The target is ribosomal protein L7Ae from Pseudobutyrivibrio.

Target sequence: MAVDKGLNMISMAMKAGRLVSGEFACEQAIKDGVGELCIVATDASDNTKKSFSNSCEFYDVKYVEYGTKESLGHAIGKEYRASIVVCDENLSLSILDKILK

Starting minibinder: MEELEREIERVLKRLARPLKKLKDDPEKAREIKRSLVNFFSGYASKEELKEILAEIKDSVLSAFREAAEESPLAREVAEAFEELLREYEEAR

The predicted pose of the binder on its target:
Amino acid sequence: MAVDKGLNMISMAMKAGRLVSGEFACEQAIKDGVGELCIVATDASDNTKKSFSNSCEFYDVKYVEYGTKESLGHAIGKEYRASIVVCDENLSLSILDKILK
Amino acid sequence: MEELEREIERVLKRLARPLKKLKDDPEKAREIKRSLVNFFSGYASKEELKEILAEIKDSVLSAFREAAEESPLAREVAEAFEELLREYEEAR
Repeated sequence: MAVDKGLNMISMAMKAGRLVSGEFACEQAIKDGVGELCIVATDASDNTKKSFSNSCEFYDVKYVEYGTKESLGHAIGKEYRASIVVCDENLSLSILDKILK
Repeated sequence: MEELEREIERVLKRLARPLKKLKDDPEKAREIKRSLVNFFSGYASKEELKEILAEIKDSVLSAFREAAEESPLAREVAEAFEELLREYEEAR
């Protein structure tokens, strides 16, 4: 029963077309007003964390550090991903509920 | 069409939020202006967007005008939005 419900919901957001990943796409979603929740892997570089944290603070996007590059990548069908942005308000709140418990 | 109107209203109001934090940072002002231009450019039918904007105009303008009081740069960005909105209200 070692099911990570946060990662499962991230997978569902990707399948629904409500998630972007990769540094450029994530920054664009944050700046364009469509990003609701930015998730950065806990093993991402300090520069990556600082960059996304600062952008999220300015553009009023929710920011959390969660998972690893491997686990985030796997959840969305990739090998590794340092960052993702969820672009749906309801999904972002549901994901936060699962990962902040 | 109600869901699309709500989504468009939400995105535009979110683009107004950073103006409240915009002080003396011209690069950030340009970033927000670019996001506004990209938003309007992303729609295939200007006529459809025009109808939607007419329904949500007062609510969105209120958000930008309130944020514009924060600084001269915030006012410049809000004015750029109003100019874009006028262009789309007059599009054919």

All structures and effects described here come from computational prediction, and none has been confirmed by experiment.

The first mutant combined E31D and S35Y in the binder's second helix, and predicted binding was sharply reduced. Glu31 had formed a salt bridge with target Lys31 and a hydrogen bond to target Tyr59, while Ser35 hydrogen-bonded to target Asp32 and the Lys31 backbone. The mutant could not be placed reliably. Aspartate may be too short, or tyrosine too bulky.

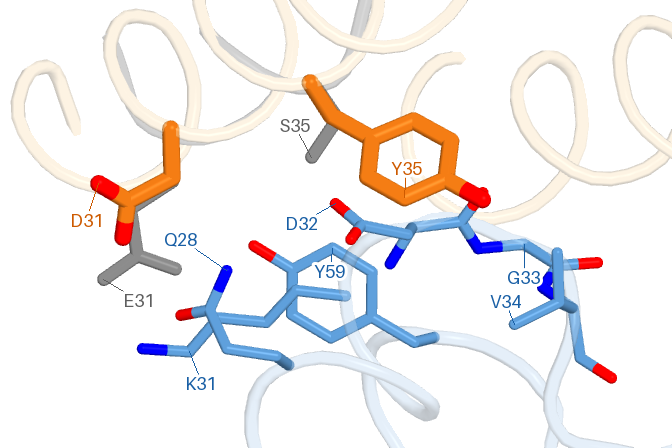
S35Y and E31D, overlaid on the parent's pose near target Lys31, Asp32 and Tyr59, with old side chains gray, new ones orange and target residues blue. Here and below, any dashes link polar atoms that lie close in one sampled model; only those that persist from model to model count as bonds in the text.

With E3R and R14K, both in the first helix, predicted affinity was higher. Binder Arg14 had bridged to target Glu36 and hydrogen-bonded to the backbone of Gly33, Gly35 and Asp60. Lysine kept only the Gly35 bond and a contact with Gly33. Arg3, replacing a glutamate with no steady contact, sat near the like-charged target Arg18. These contacts do not explain the gain, but both mutations entered the parent sequence.

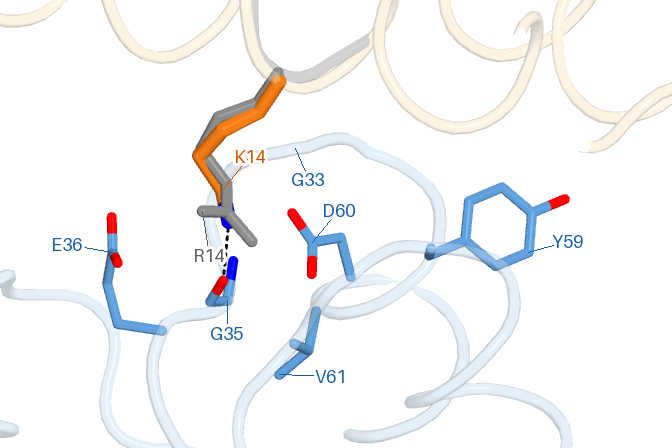
R14K beside target Gly33, Gly35, Glu36 and Asp60.

L15Q with K28L came out far behind in the prediction. Binder Leu15 had rested against target Asp32 and Gly33, and binder Lys28, in the second helix, against target Phe58. With no dependable pose for the mutant, the loss could not be traced to either change.

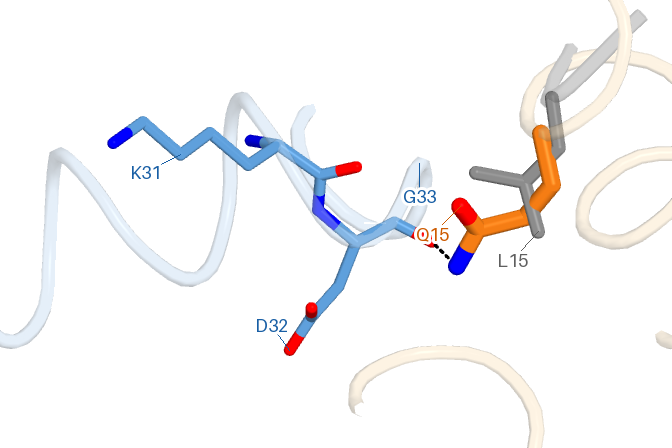
L15Q near target Lys31, Asp32 and Gly33.

Predicted binding was improved by I8A and V11R in the first helix. Position 8 made no steady target contact either way. Binder Val11 had touched target Gly33, whereas arginine lay along both Gly33 and Val34 and hydrogen-bonded to the Asp32 backbone. Binder Asn38 also gained a hydrogen bond to Asp32. Arginine's long stem and hydrogen-bonding tip plausibly suit this exposed backbone, though I8A may have contributed. Both were carried forward.

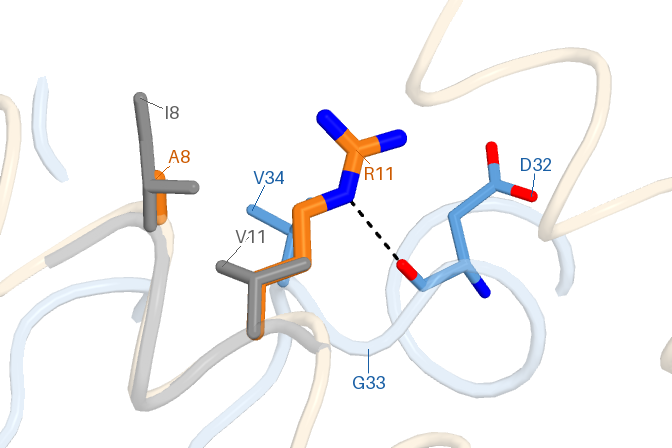
V11R and I8A with target Asp32, Gly33 and Val34.

E5A paired with L15Q gave a much lower predicted affinity. Binder position 5 had no steady contact before or after. Gln15 hydrogen-bonded to the backbone of target Asp32 but lost leucine's contact with Gly33. The binder's Asn38 also let go of Asp32, and its Glu7 lost a salt bridge to target Arg18. A polar residue at 15 may unsettle the surrounding fit.

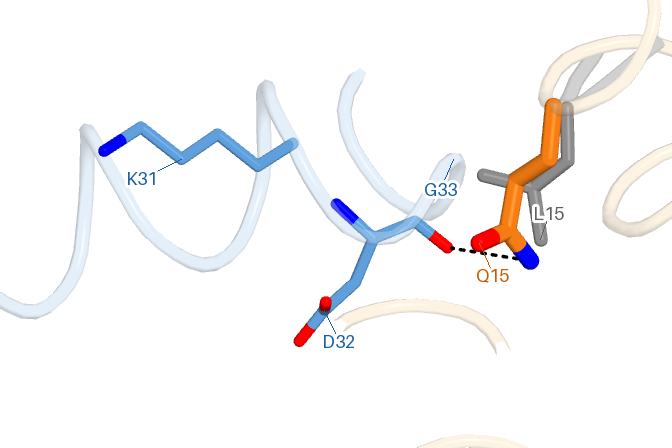
L15Q alongside target Asp32 and Gly33.

The mutant carrying R17K and S35H fell well behind in the prediction. Binder Lys17 preserved arginine's salt bridge to target Asp60. His35 leaned against target Lys31 and Asp32 without serine's hydrogen bonds, while binder Ile32 left target Phe58 and binder Asn38 lost its bond. Histidine seems the likelier cause, since a ring may not fit where a small hydroxyl did.

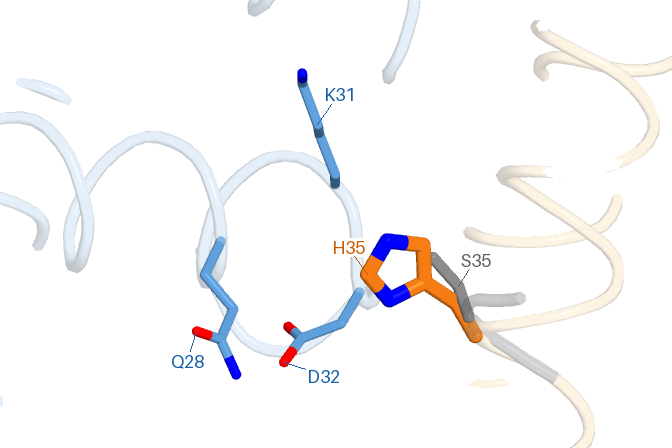
S35H next to target Gln28, Lys31 and Asp32.

R3E and R11K together greatly reduced predicted binding. In the current parent sequence, Arg3 formed a salt bridge with target Asp88, which glutamate could not make. Binder Lys11 touched only target Val34, giving up Gly33 and the Asp32 backbone bond. Positive charge alone evidently did not reproduce arginine's contacts at 11.

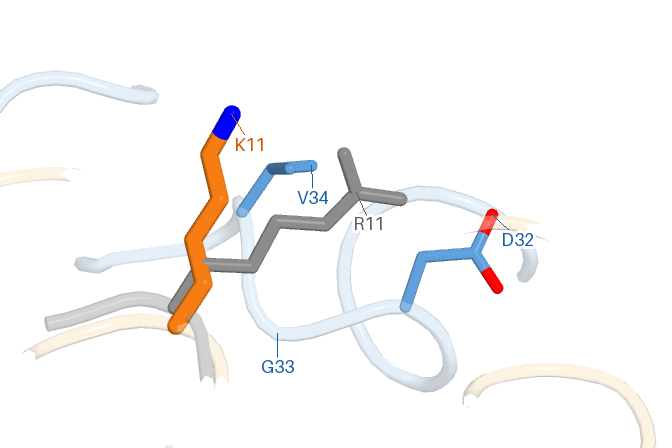
R11K by target Asp32, Gly33 and Val34.

Predicted affinity was also far lower for R11T with I32K. Binder Thr11 reached target Gly33 but neither Val34 nor the Asp32 backbone. In the second helix, Ile32 had sat against target Phe58, and lysine lay against Tyr59 instead. Lost reach at 11 and a charge beside the aromatic rings could both have been costly.

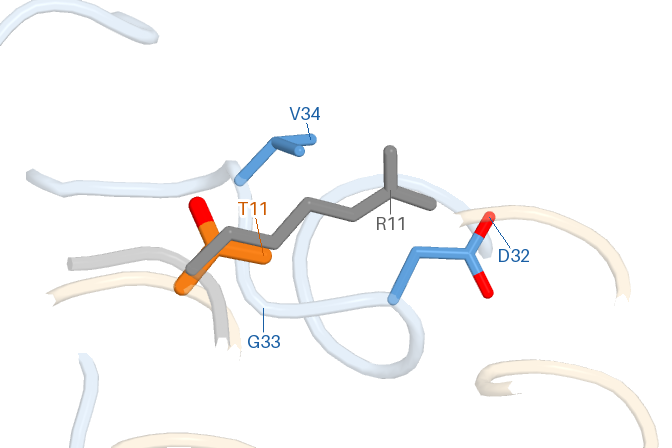
R11T facing target Asp32, Gly33 and Val34.

Next came R10Q and L15F, which reduced predicted binding by a wide margin. Binder Arg10 had formed salt bridges with target Glu36 and Glu89, while neutral glutamine made no steady contact. Binder Phe15 kept target Asp32 but lost Gly33, and the Glu7 salt bridge and Asn38 hydrogen bond disappeared from the binder's contacts. If Leu15 mattered here, a larger hydrophobic residue was no substitute.

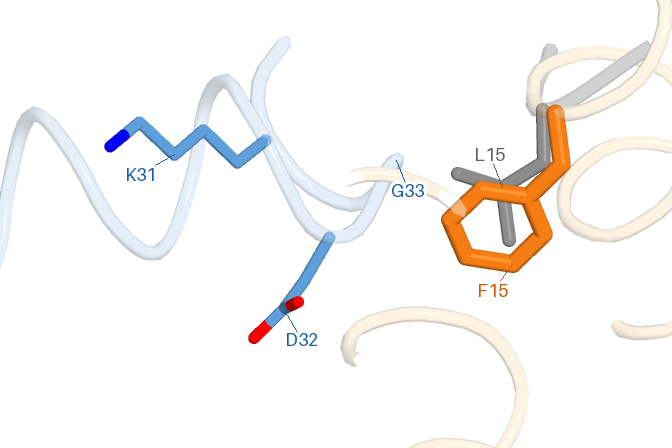
L15F near target Lys31, Asp32 and Gly33.

E7D with L22Y finished far behind the parent sequence in the prediction. Binder Glu7 had paired with target Arg18, and binder Leu22 had only grazed target Phe58. A shorter acid might miss its partner and a tyrosine might crowd the ring, but the pose was too uncertain to tell.

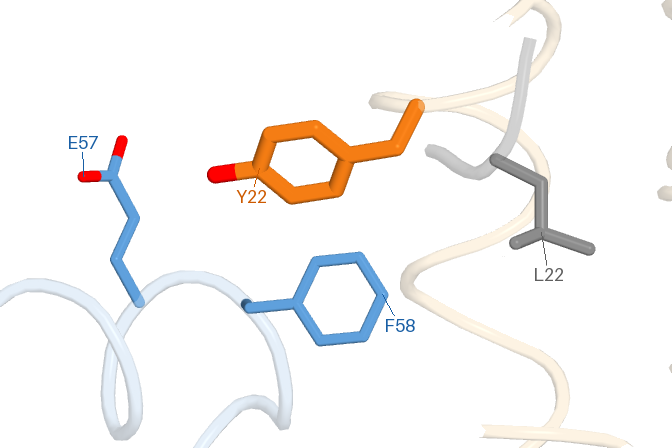
L22Y beside target Glu57 and Phe58.

For E7A and R10T, predicted affinity was lower. Neither new binder residue contacted the target steadily, so the salt bridges from position 7 to target Arg18 and from position 10 to Glu36 and Glu89 were gone. Binder Lys14 picked up Glu36, as it had in several other losing mutants, apparently without making up the difference.

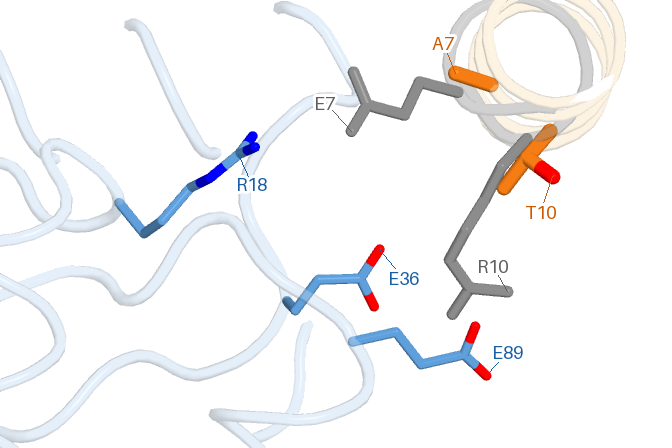
R10T and E7A with target Arg18, Glu36 and Glu89.

Combining L15D and E31R left predicted binding severely reduced. No trustworthy pose emerged, but the parent's contacts suggest possible clashes of charge. Aspartate replaced a binder leucine next to target Asp32, and arginine replaced the binder glutamate that had paired with target Lys31.

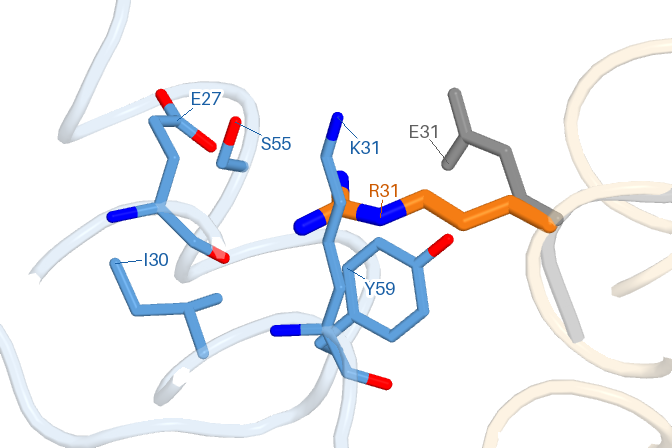
E31R, overlaid on the parent's pose, near target Lys31 and Tyr59.

K28M and I32V, both in the second helix, came out well behind in the prediction. Binder Met28 kept lysine's contact with target Phe58 and added Tyr59. Val32, however, lost Phe58 and only brushed Tyr59, and the binder's Lys14 and Leu15 no longer lay against target Gly33. Isoleucine's extra carbon may be needed to reach Phe58, although methionine could also have shifted the fit.

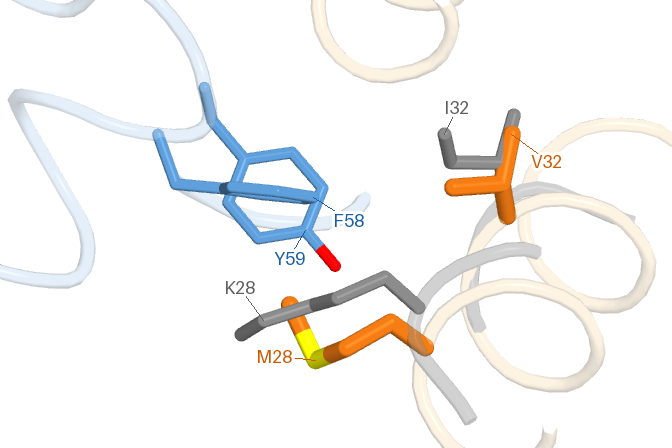
K28M and I32V against target Phe58 and Tyr59.

With R10P and L22M, predicted affinity was much lower. Binder Met22 made fuller contact with target Phe58 than leucine had, but Pro10 lost the salt bridges to target Glu36 and Glu89. Proline also lacks the backbone hydrogen a helix relies on, so it may have distorted the first helix.

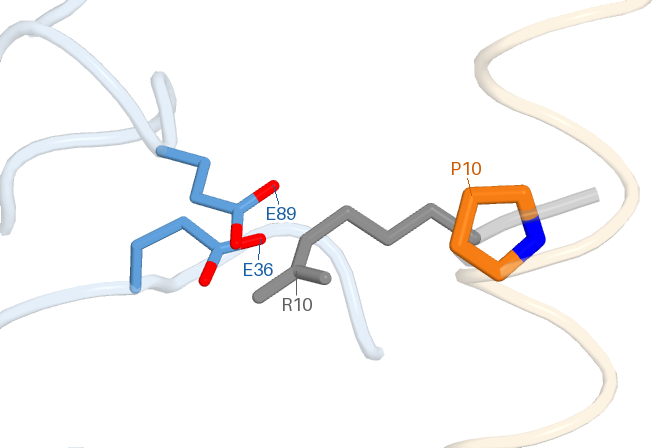
R10P near target Glu36 and Glu89.

Predicted binding dropped steeply for L15Q with L22I. Binder Gln15 touched target Asp32 but not Gly33, Ile22 had no steady contact, and binder Asn38 again lost its hydrogen bond. L15Q had now fared badly with three different partner mutations, which suggests that glutamine itself was the problem.

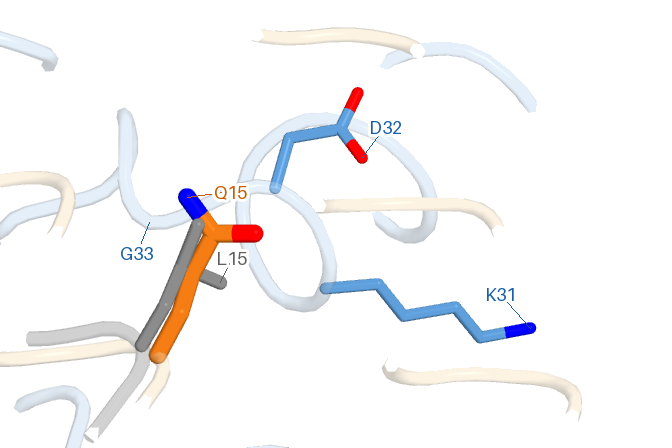
L15Q by target Lys31, Asp32 and Gly33.

P18A and G42S came out ahead in the prediction. Binder Ala18 retained proline's contacts with target Phe58 and Tyr59, and position 42, in the second helix, had no steady contact either way. Binder Leu15 moved from target Asp32 and Gly33 to Tyr59, while binder Lys14 gained a salt bridge to Glu36 and a hydrogen bond to the Gly33 backbone. Replacing proline and glycine, both poor helix formers, may have steadied the helices, though neither mutation was tested alone. Both were kept.

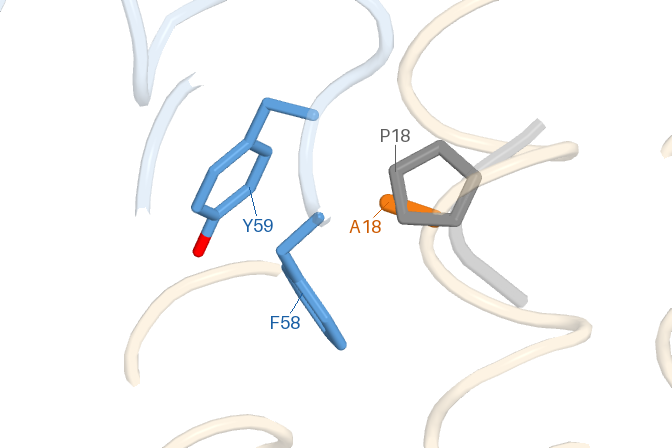
P18A against target Phe58 and Tyr59.

This last mutant was the best overall, carrying E3R, I8A, V11R, R14K, P18A and G42S. Its modelled interface was confident and its predicted affinity far higher than the starting design's.

Final sequence: MERLEREAERRLKKLARALKKLKDDPEKAREIKRSLVNFFSSYASKEELKEILAEIKDSVLSAFREAAEESPLAREVAEAFEELLREYEEAR

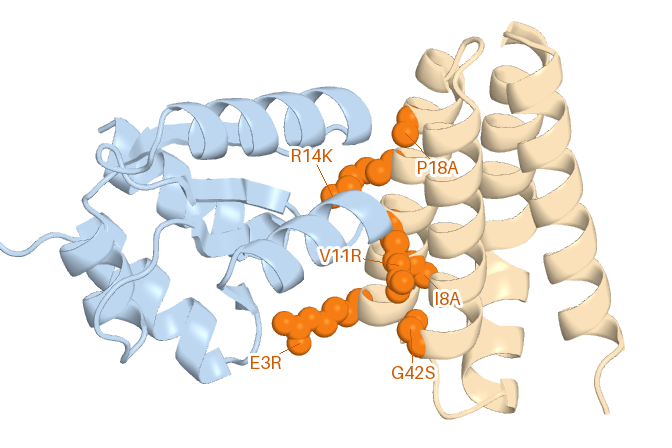
The final complex, with the target pale blue, the binder pale orange and side chains that differ from the start as orange spheres.

The predictions favor a binder that covers target Phe58 and Tyr59 with Leu15, Ala18 and Ile32, flanked by the stems of Lys21 and Lys28. Along the target's Asp32 to Gly35 stretch, they favor backbone hydrogen bonds from Arg11 and Lys14, with small polar Ser35 and Asn38 meeting Asp32. Complementary charges complete the interface: binder Arg3 with target Asp88, Glu7 with Arg18, Arg10 with Glu36 and Glu89, Lys14 with Glu36, Arg17 with Asp60, and Glu31 with Lys31.

Since mutations came in pairs, the warnings are inferences. The predictions argue against polar or aromatic residues at binder position 15, rings at 35, valine or lysine at 32, and giving up arginine at 10 or 11 or glutamate at 7 or 31. Extra contact with the target's aromatic rings from methionine at 22 or 28 did not rescue the mutants that gained it.